A tyrosine on a strand, in company with a histidine, several methionines and a loop phenylalanine, marks the site studied here. The target is a VOC domain-containing protein from Halobacteriales, and the binder is a helical miniprotein of 94 residues. All structures are computed, and every outcome is an assessment of those models rather than a measurement.

Target sequence: MSDFDSDHDIYPMPLFPQLTVSNVEESTAWYEALGFDVIYSMPVMAHVRYRKYADVMLVADRSEGDADAETTRGNGVAIYLTVEDEAIDDVAERAEETGADVVAPPHETGWNTRETTVRDPDGYELVFSERTETDRSFEDVMGSSDA

Starting binder: SPEEEMRRNNEGVDRLIKAYYKLAQGGDARELLEELASIVRELGEPFVEKNKMILVAVLALAVKRGYGEDAERFARENLSEENAREILEKVRAQ

Backbone model:
């Protein structure tokens, strides 16, 4: 099994999204309750990790807001997370238990996956995805990548 | 002015966050510690006192990556004796 230590490992990350949030402490607790490990947390920023290669930085909004500024966050962005060692049903259950906004409960897609979508306190959408057990159609359509 | 001071502080904080980011991604710790030195020299001890927690996080990451001697040298050479001791104590408690 992997020697990855979720709490201690530092590794090269080809992707490491930064989400501006209204309250770092609140968002950190939300992500932790949903199943993320907290690597570091402080008022200005937090580093959370769902699994290897699925790290997120939560950063305090330090801009001065005004009445005319748009407050919508995450518009046009969805973060896809492939589950490992759990089912998307487990994610959705944790989301319900914590009062999180379950935008889409677990359902089958037209892409041989099951997905559930949860919205964080600032409006960022996380899509948790798992492949169906009997899927060969993607490989059939692509035709050649097995060798 | 208070507005200019806030802007400089926020820019300094952004640079510290980026240093954490790059260390967490496996970036060159010695280059990043040199960047830290530049930041604290530019902004001075008031900035260090205001932002101790993020400095601790960056240095703790450098220590975790095997650069403890470099982190200690950074603190000794660039921070007041009092701030260096307080920050390094917190780094060791990580």
């Amino acid at each position: 099994m992997s020697d990855f230590d979720s709490d201690h490992d530092i590794y090269p990350m080809p992707l490491f999204p930064q989400l501006t949030v209204s309250n770092v402490e609140e968002s950190t607790a939300w992500y932790e309750a949903l199943g993320f490990d907290v690597i570091y947390s402080m008022p200005v920023m937090a580093h959370v990790r769902y699994r290897k290669y699925a790290d997120v930085m939560l950063v305090a909004d330090r801009s001065e807001g005004d009445a005319d500024a748009e407050t919508t966050r995450g518009n046009g962005v969805a973060i896809y997370l492939t589950v490992e060692d759990e089912a998307i049903d487990d994610v959705a259950e944790r989301a319900e238990e914590t009062g999180a906004d379950v935008v889409a409960p677990p359902h089958e897609t037209g892409w041989n996956t099951r997905e559930t979508t949860v919205r964080d306190p600032d409006g960022y959408e996380l899509v948790f995805s798992e492949r169906t057990e009997t899927d060969r159609s993607f490989e059939d359509v692509m035709g050649s990548s097995d060798a | 002015s208070p507005e200019e001071e806030m802007r400089r502080n926020n820019e300094g904080v952004d640079r510290l966050i980026k240093a954490y980011y790059k260390l967490a991604q496996g970036g060159d710790a010695r280059e990043l510690l040199e960047e830290l030195a530049s930041i604290v020299r530019e902004l001075g001890e008031p900035f260090v006192e205001k932002n101790k927690m993020i400095l601790v996080a960056v240095l703790a990451l450098a220590v975790k990556r095997g650069y403890g001697e470099d982190a200690e040298r950074f603190a000794r050479e660039n921070l007041s004796e009092e701030n260096a001791r307080e920050i390094l104590e917190k780094v060791r408690a990580q």

Each candidate applies edits to the working design, the best binder so far, and is compared with it. Binder helices 1 and 3 face the target.

## Candidate 1: Y20R, G26M

In helix 1, binder Tyr20 lies against target Tyr40, Met45, His47 and Met57 and hydrogen-bonds to the histidine. The binder's loop residue Gly26 grazes target Ile10 and Tyr11. The candidate ranks far worse, with no reliable placement on the target. A charged arginine may suit this largely nonpolar patch poorly, though losing the flexible glycine could also matter.

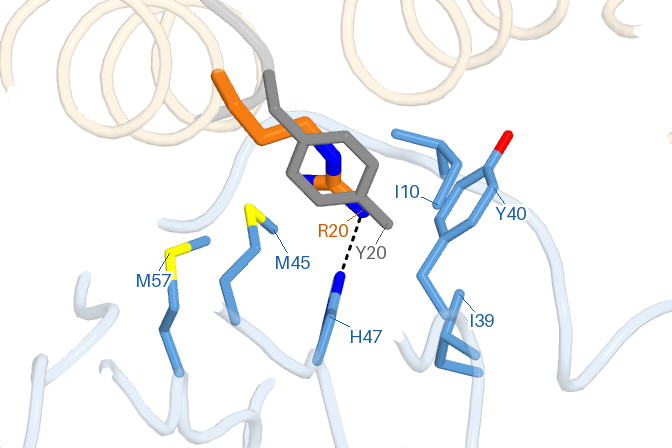
Y20R near target Tyr40, Met45, His47 and Met57, with the old side chain gray, the new one orange and target residues blue. Dashes in these pictures mark polar contacts in a single prediction; the description keeps to bonds found in a majority of the models.

## Candidate 2: M6Y, V13Q

Both edits fall in helix 1, where Met6 brushes target Glu64 and Val13 rests on target Arg62. The ranking is essentially unchanged. Binder Tyr6 now leans on Glu64 and Gln13 hydrogen-bonds to Arg62, perhaps gaining little because water competes for such polar partners. The starting binder remains the working design.

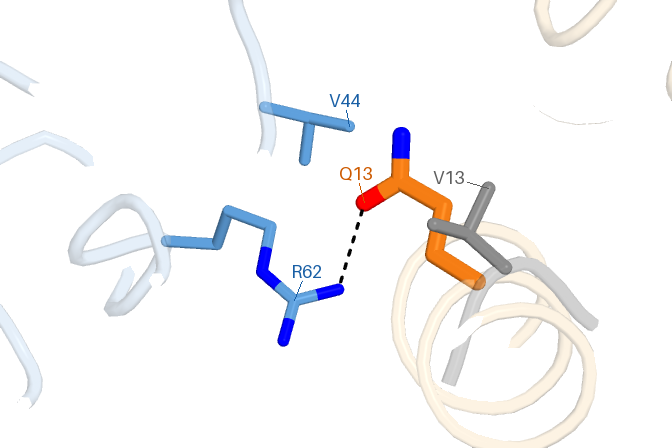
V13Q beside target Val44 and Arg62.

## Candidate 3: I17N, A24S, R65K

Binder Ile17 contacts target Met45, while Ala24 sits just within reach of target Ile10, Tyr11, Met13, Phe16 and His47. Binder Arg65, in helix 3, lies on target Ile10. These edits are computed to be highly unfavorable, and the docking becomes uncertain. Placing polar asparagine and serine against nonpolar groups is a plausible cause.

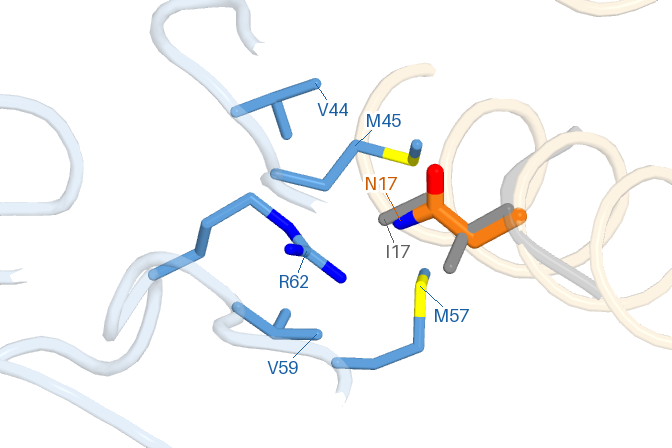
I17N laid onto the earlier design's pose, near target Val44, Met45 and Arg62.

## Candidate 4: Y20L, A57S

Binder Tyr20 holds its hydrogen bond to target His47 amid Tyr40, Met45 and Met57, and Ala57 in helix 3 touches target Tyr40. This pair ranks better and enters the working design.

Leu20 gives up the His47 bond but makes a backbone hydrogen bond with target Tyr40 and nestles against Met42 and Met45. Binder Ser57 and Val58 also meet Met42, and Leu61 trades target Ile10 for Tyr40. The smaller leucine may let both helices settle differently on the strand, though the serine's share cannot be separated.

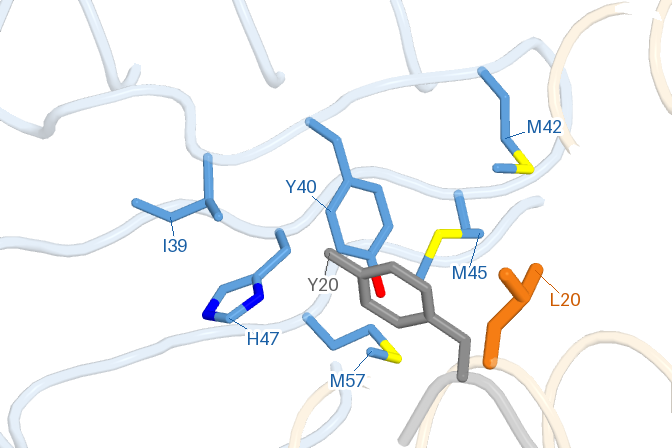
Y20L among target Tyr40, Met42, Met45 and His47.

## Candidate 5: Y21A, Q25L, V58W

Binder Tyr21 contacts target Phe16 and Met57 and hydrogen-bonds to the Phe16 backbone. Binder Gln25 bonds to the backbone of target Met13, and Val58 touches target Met42. The candidate ranks far worse and yields no trustworthy complex. It removes a ring and the side chains behind both bonds while adding a bulky tryptophan, any of which could be responsible.

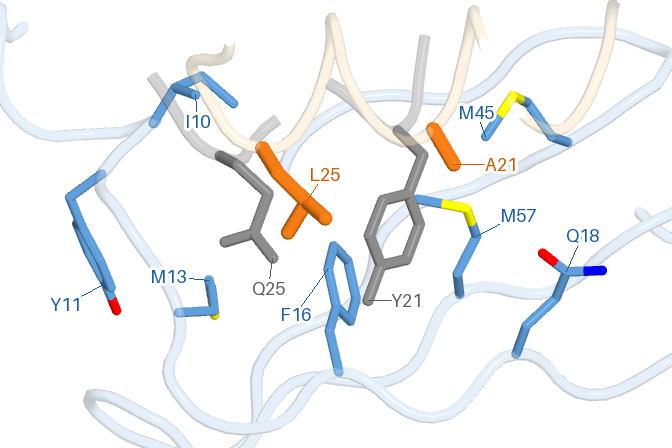
Q25L and Y21A near target Met13, Phe16 and Met57.

## Candidate 6: I54V, A60V

In helix 3, Ile54 rests on target Pro43 and Val44, while Ala60 has no lasting target contact. The edits are predicted to stabilize the complex, and both are kept. Binder Val54 touches the same loop residues and Val60 stays off the target, so the contacts do not explain the gain.

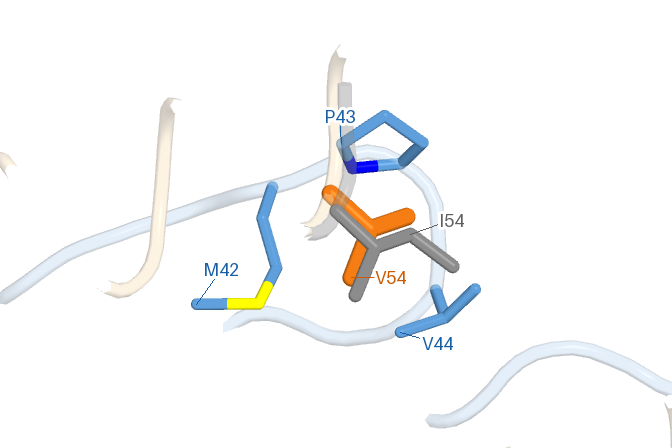
I54V beside target Met42, Pro43 and Val44.

## Candidate 7: Y21F, E49S

Binder Tyr21 still contacts target Phe16 and Met57, with its bond to the Phe16 backbone. Glu49 in helix 3 makes no regular contact. The result ranks worse. Binder Phe21 keeps both neighbors and adds target Gln18, but lacks the hydroxyl for the bond. That loss may contribute, as may an indirect effect of Ser49.

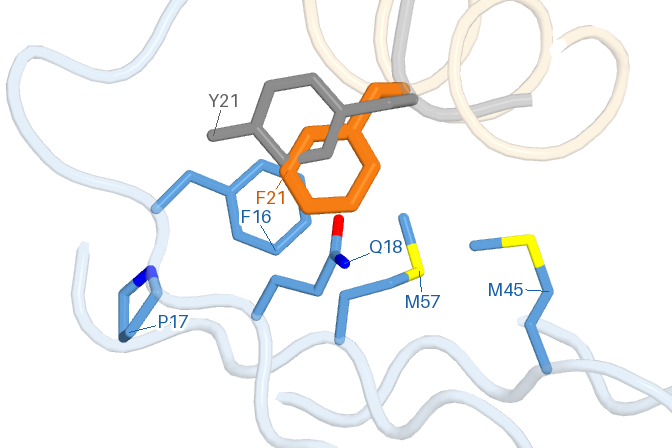
Y21F near target Phe16, Gln18 and Met57.

## Candidate 8: V13I, Y21F, A24Q

Along helix 1, Val13 touches target Val44 and Arg62, Tyr21 bonds to target Phe16 and lies against it and Met57, and Ala24 meets Phe16. This combination is computed to be favorable and becomes the working design.

Ile13 and Phe21 keep the packing partners of their predecessors. Gln24 reaches across target Phe16, Met45 and His47, restoring a hydrogen bond to the histidine. Binder Ile17 gains target Val44, while Gln25 loses its bond to target Met13. Since Y21F also appears in a worse candidate, the glutamine's added reach is an appealing explanation, although it is not isolated.

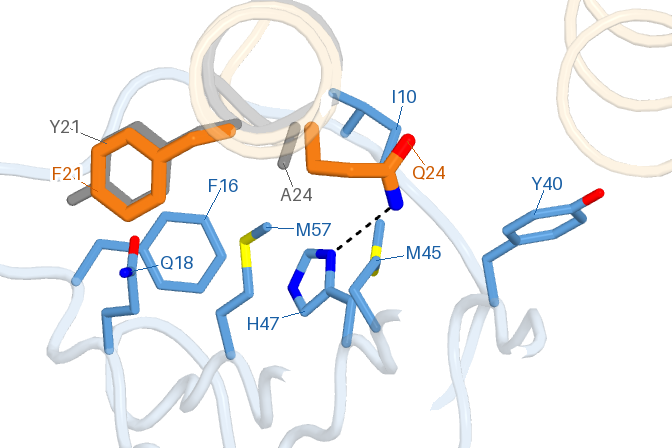
A24Q and Y21F near target Phe16, Met45, His47 and Met57.

## Candidate 9: E5A, L23V, V54I

In helix 1, Glu5 has no steady partner on the target and Leu23 skims target Ile10. Binder Val54 contacts target Met42, Pro43 and Val44. The candidate ranks better, and all three edits carry forward.

The edited positions keep their contacts, but binder Leu20 and Gln24 now press on target Tyr40, and Gln24 leaves Met45. A small shift in seating may account for the gain. Valine and isoleucine at binder position 54 have each been part of an improvement, so neither is clearly preferred.

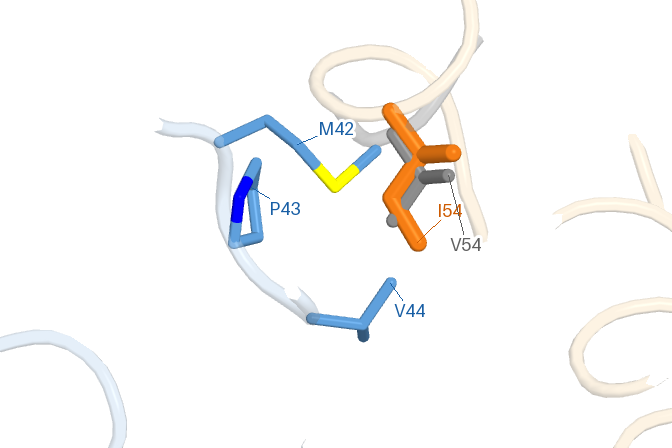
V54I beside target Met42, Pro43 and Val44.

## Candidate 10: E3D, M53L

Binder Glu3 makes no sustained contact, and Met53 in helix 3 only grazes target Pro43. The predicted effect is about neutral, and the working design stands. Asp3 and Leu53 are just as peripheral, as might be expected of conservative edits at the margin.

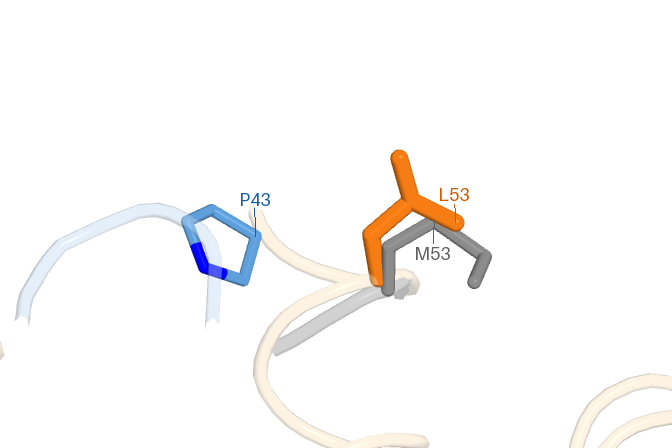
M53L beside target Pro43.

## Candidate 11: L20F, Q25A, S57G

Binder Leu20 lies against target Tyr40, Met42 and Met45, and Gln25 against target Met13 and Phe16. Binder Ser57 touches Met42 and has a backbone hydrogen bond with Tyr40. The edits are predicted to destabilize the complex greatly.

Phe20 adds target Met57, but Ala25 and Gly57 hardly reach the target, and binder Gln24 loses its packing on Tyr40 and His47. The larger ring may displace its neighbors, and glycine may loosen helix 3.

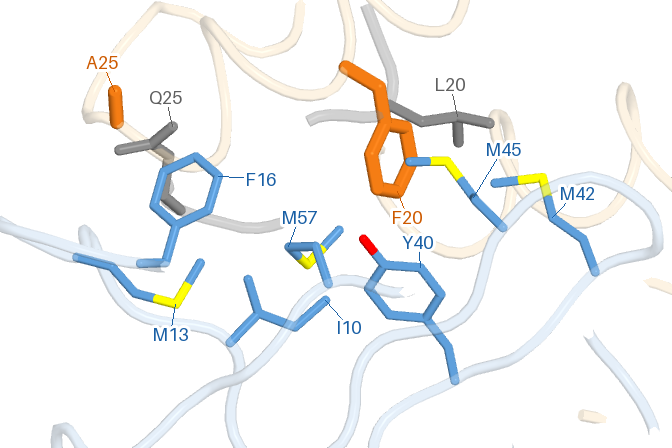
L20F and Q25A near target Met13, Phe16, Tyr40 and Met57.

## Candidate 12: F21E, Q24A, S57G

Binder Phe21 contacts target Phe16 and Met57. Gln24 spans target Phe16, Tyr40 and His47, bonding to the last, and Ser57 engages target Tyr40 and Met42. This candidate ranks far worse. Glu21 retains only Met57, Ala24 only Phe16, and Gly57 loses the Tyr40 bond. Thinner packing and a charge in nonpolar surroundings probably both cost something.

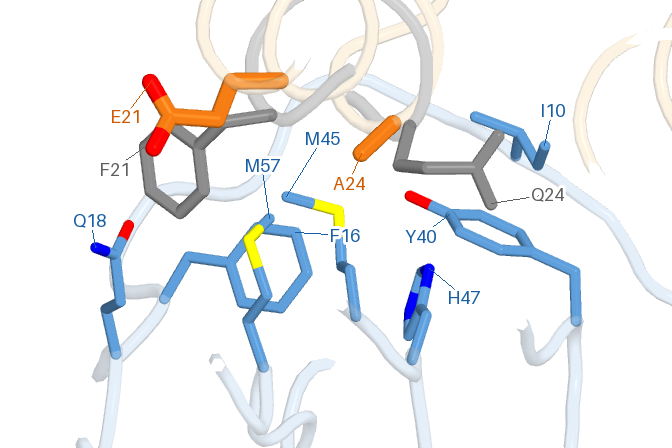
Q24A and F21E near target Phe16, Tyr40, His47 and Met57.

## Candidate 13: N10W, D14E, I17M

These helix 1 residues all touch target Arg62. Asn10 hydrogen-bonds to its backbone, Asp14 forms a salt bridge with it, and Ile17 also meets target Val44. The trio is computed to be very unfavorable, leaving the binder's position unresolved. Each replacement is longer or bulkier, so together they may crowd the arginine even though the negative charge is preserved.

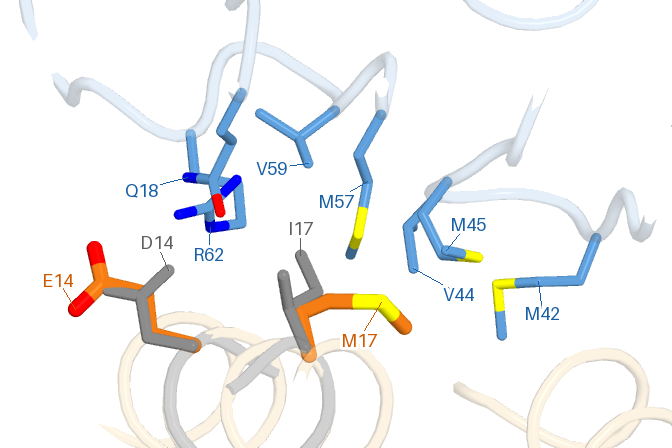
I17M and D14E laid onto the earlier design's pose, near target Val44 and Arg62.

## Candidate 14: I13R, V23M, Q24M

Binder Ile13 rests on target Val44 and Arg62, and Val23 brushes target Ile10. Gln24 contacts target Phe16 and Tyr40 and bonds to His47. A large destabilization is predicted. Arg13 withdraws from Arg62, possibly through charge repulsion, while Met23 stays marginal. Met24 reaches target Tyr40, Met45, His47 and Met57 but loses Phe16 and the hydrogen bond, which extra nonpolar contact may not replace.

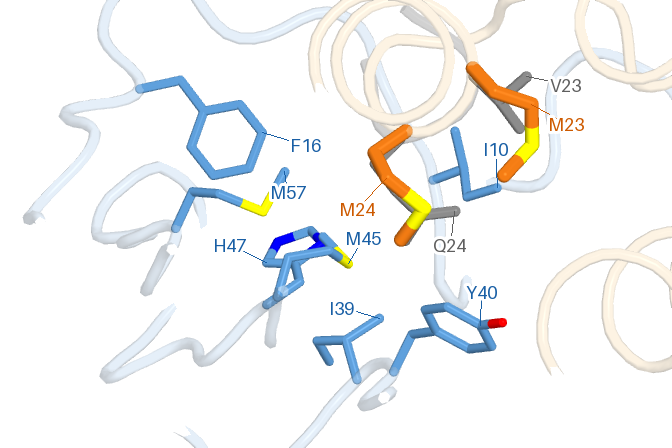
Q24M and V23M near target Ile10, Tyr40, Met45 and His47.

## Candidate 15: I13V, V58T, R65E

Binder Ile13 contacts target Val44 and Arg62. In helix 3, Val58 skims target Tyr40 and Met42, and Arg65 lies on target Ile10. The candidate ranks far below the working design. Val13 loses Val44, Thr58 only grazes Tyr40, Glu65 scarcely meets Ile10, and binder Leu20 leaves Met42. Several small packing losses may add up, and the charge reversal may hurt this acidic target's fit with the binder.

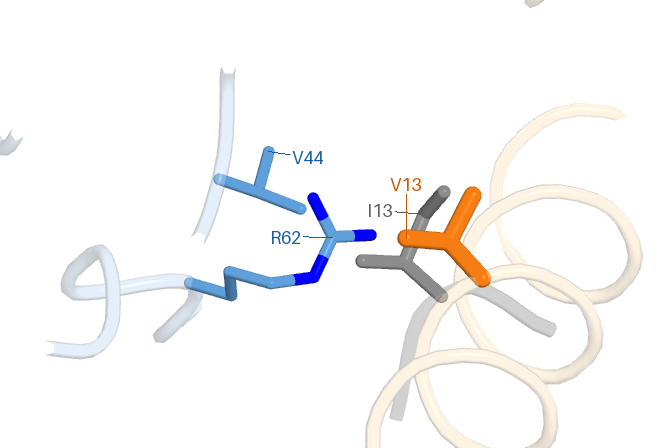
I13V beside target Val44 and Arg62.

## Candidate 16: F21L, M53F

Binder Phe21 sits against target Phe16 and Met57, and Met53 lightly touches target Pro43. The edits are computed to be strongly unfavorable. Leu21 keeps Met57 but exchanges Phe16 for Met45, while Phe53 finds no stable contact. Losing the pairing of aromatic rings is the likelier cause, given how marginal binder position 53 is.

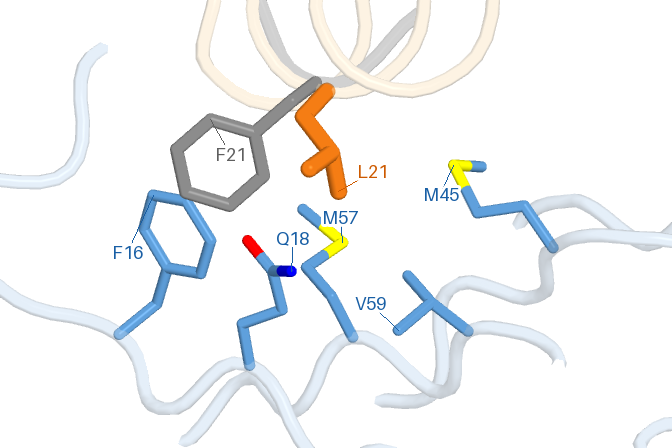
F21L near target Phe16, Met45 and Met57.

## Candidate 17: D14M, Q24F, S57N

Binder Asp14 forms the salt bridge to target Arg62. Gln24 bonds to target His47 beside Phe16 and Tyr40, and Ser57 bonds with Tyr40 beside Met42. This set ranks far worse.

Met14 leaves the target, Phe24 adds target Met45 and Met57 but forfeits the His47 bond, and Asn57 keeps only Met42. A new salt bridge from binder Arg7 to target Glu64 apparently cannot offset the lost polar pairings.

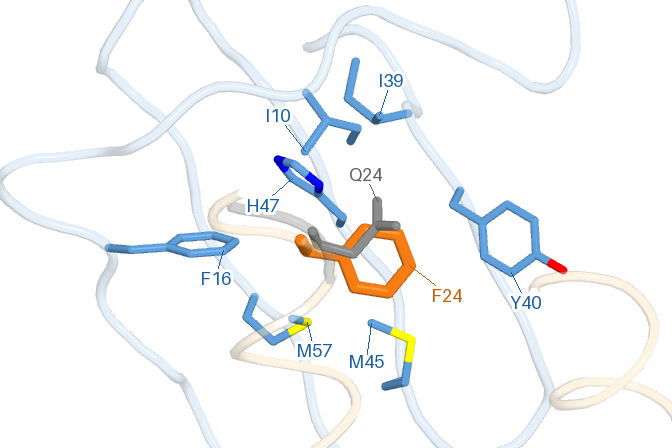
Q24F among target Phe16, Tyr40, Met45, His47 and Met57.

## The resulting design

The best design overall is candidate 9, which ranks far better than the start and has a confidently predicted interface. It carries E5A, V13I, Y20L, Y21F, L23V, A24Q, A57S and A60V.

Final binder: SPEEAMRRNNEGIDRLIKALFKVQQGGDARELLEELASIVRELGEPFVEKNKMILVSVLVLAVKRGYGEDAERFARENLSEENAREILEKVRAQ

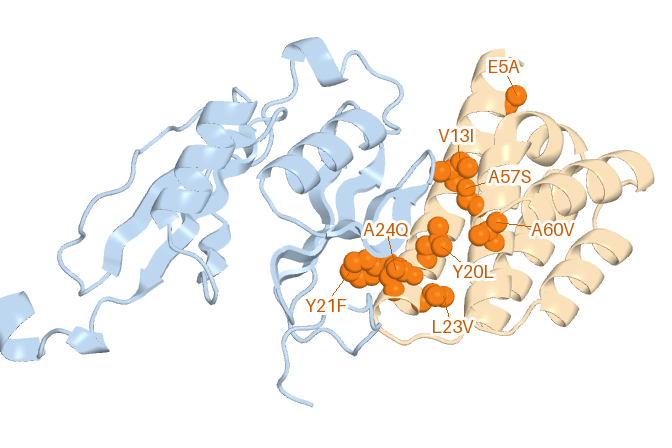
The whole final complex, with the target pale blue, the binder pale orange and side chains that differ from the start as orange spheres.

## What the target wants

Because the edits come in groups, these preferences are inferences. On helix 1, the predictions favor a medium nonpolar side chain, Leu20, against target Tyr40, Met42 and Met45, and an aromatic ring at position 21 against target Phe16 and Met57. Binder Gln24 offers both reach and a hydrogen bond to target His47, while Gln25 covers target Met13 and Phe16. Around target Arg62, the models favor polar Asn10 and acidic Asp14, with branched Ile13 and Ile17 also covering target Val44.

On helix 3, the favored arrangement has isoleucine or valine at 54 against target Met42, Pro43 and Val44. Small Ser57 and nonpolar Leu61 meet target Tyr40, and long Arg65 lies on target Ile10.

The predictions argue against charge at binder positions 20 and 21, arginine at 13, glycine at 57, removing the ring at 21 and adding bulk around target Arg62. They also disfavor trading the polar partners of target His47 and Arg62 in the final design for broader nonpolar contact.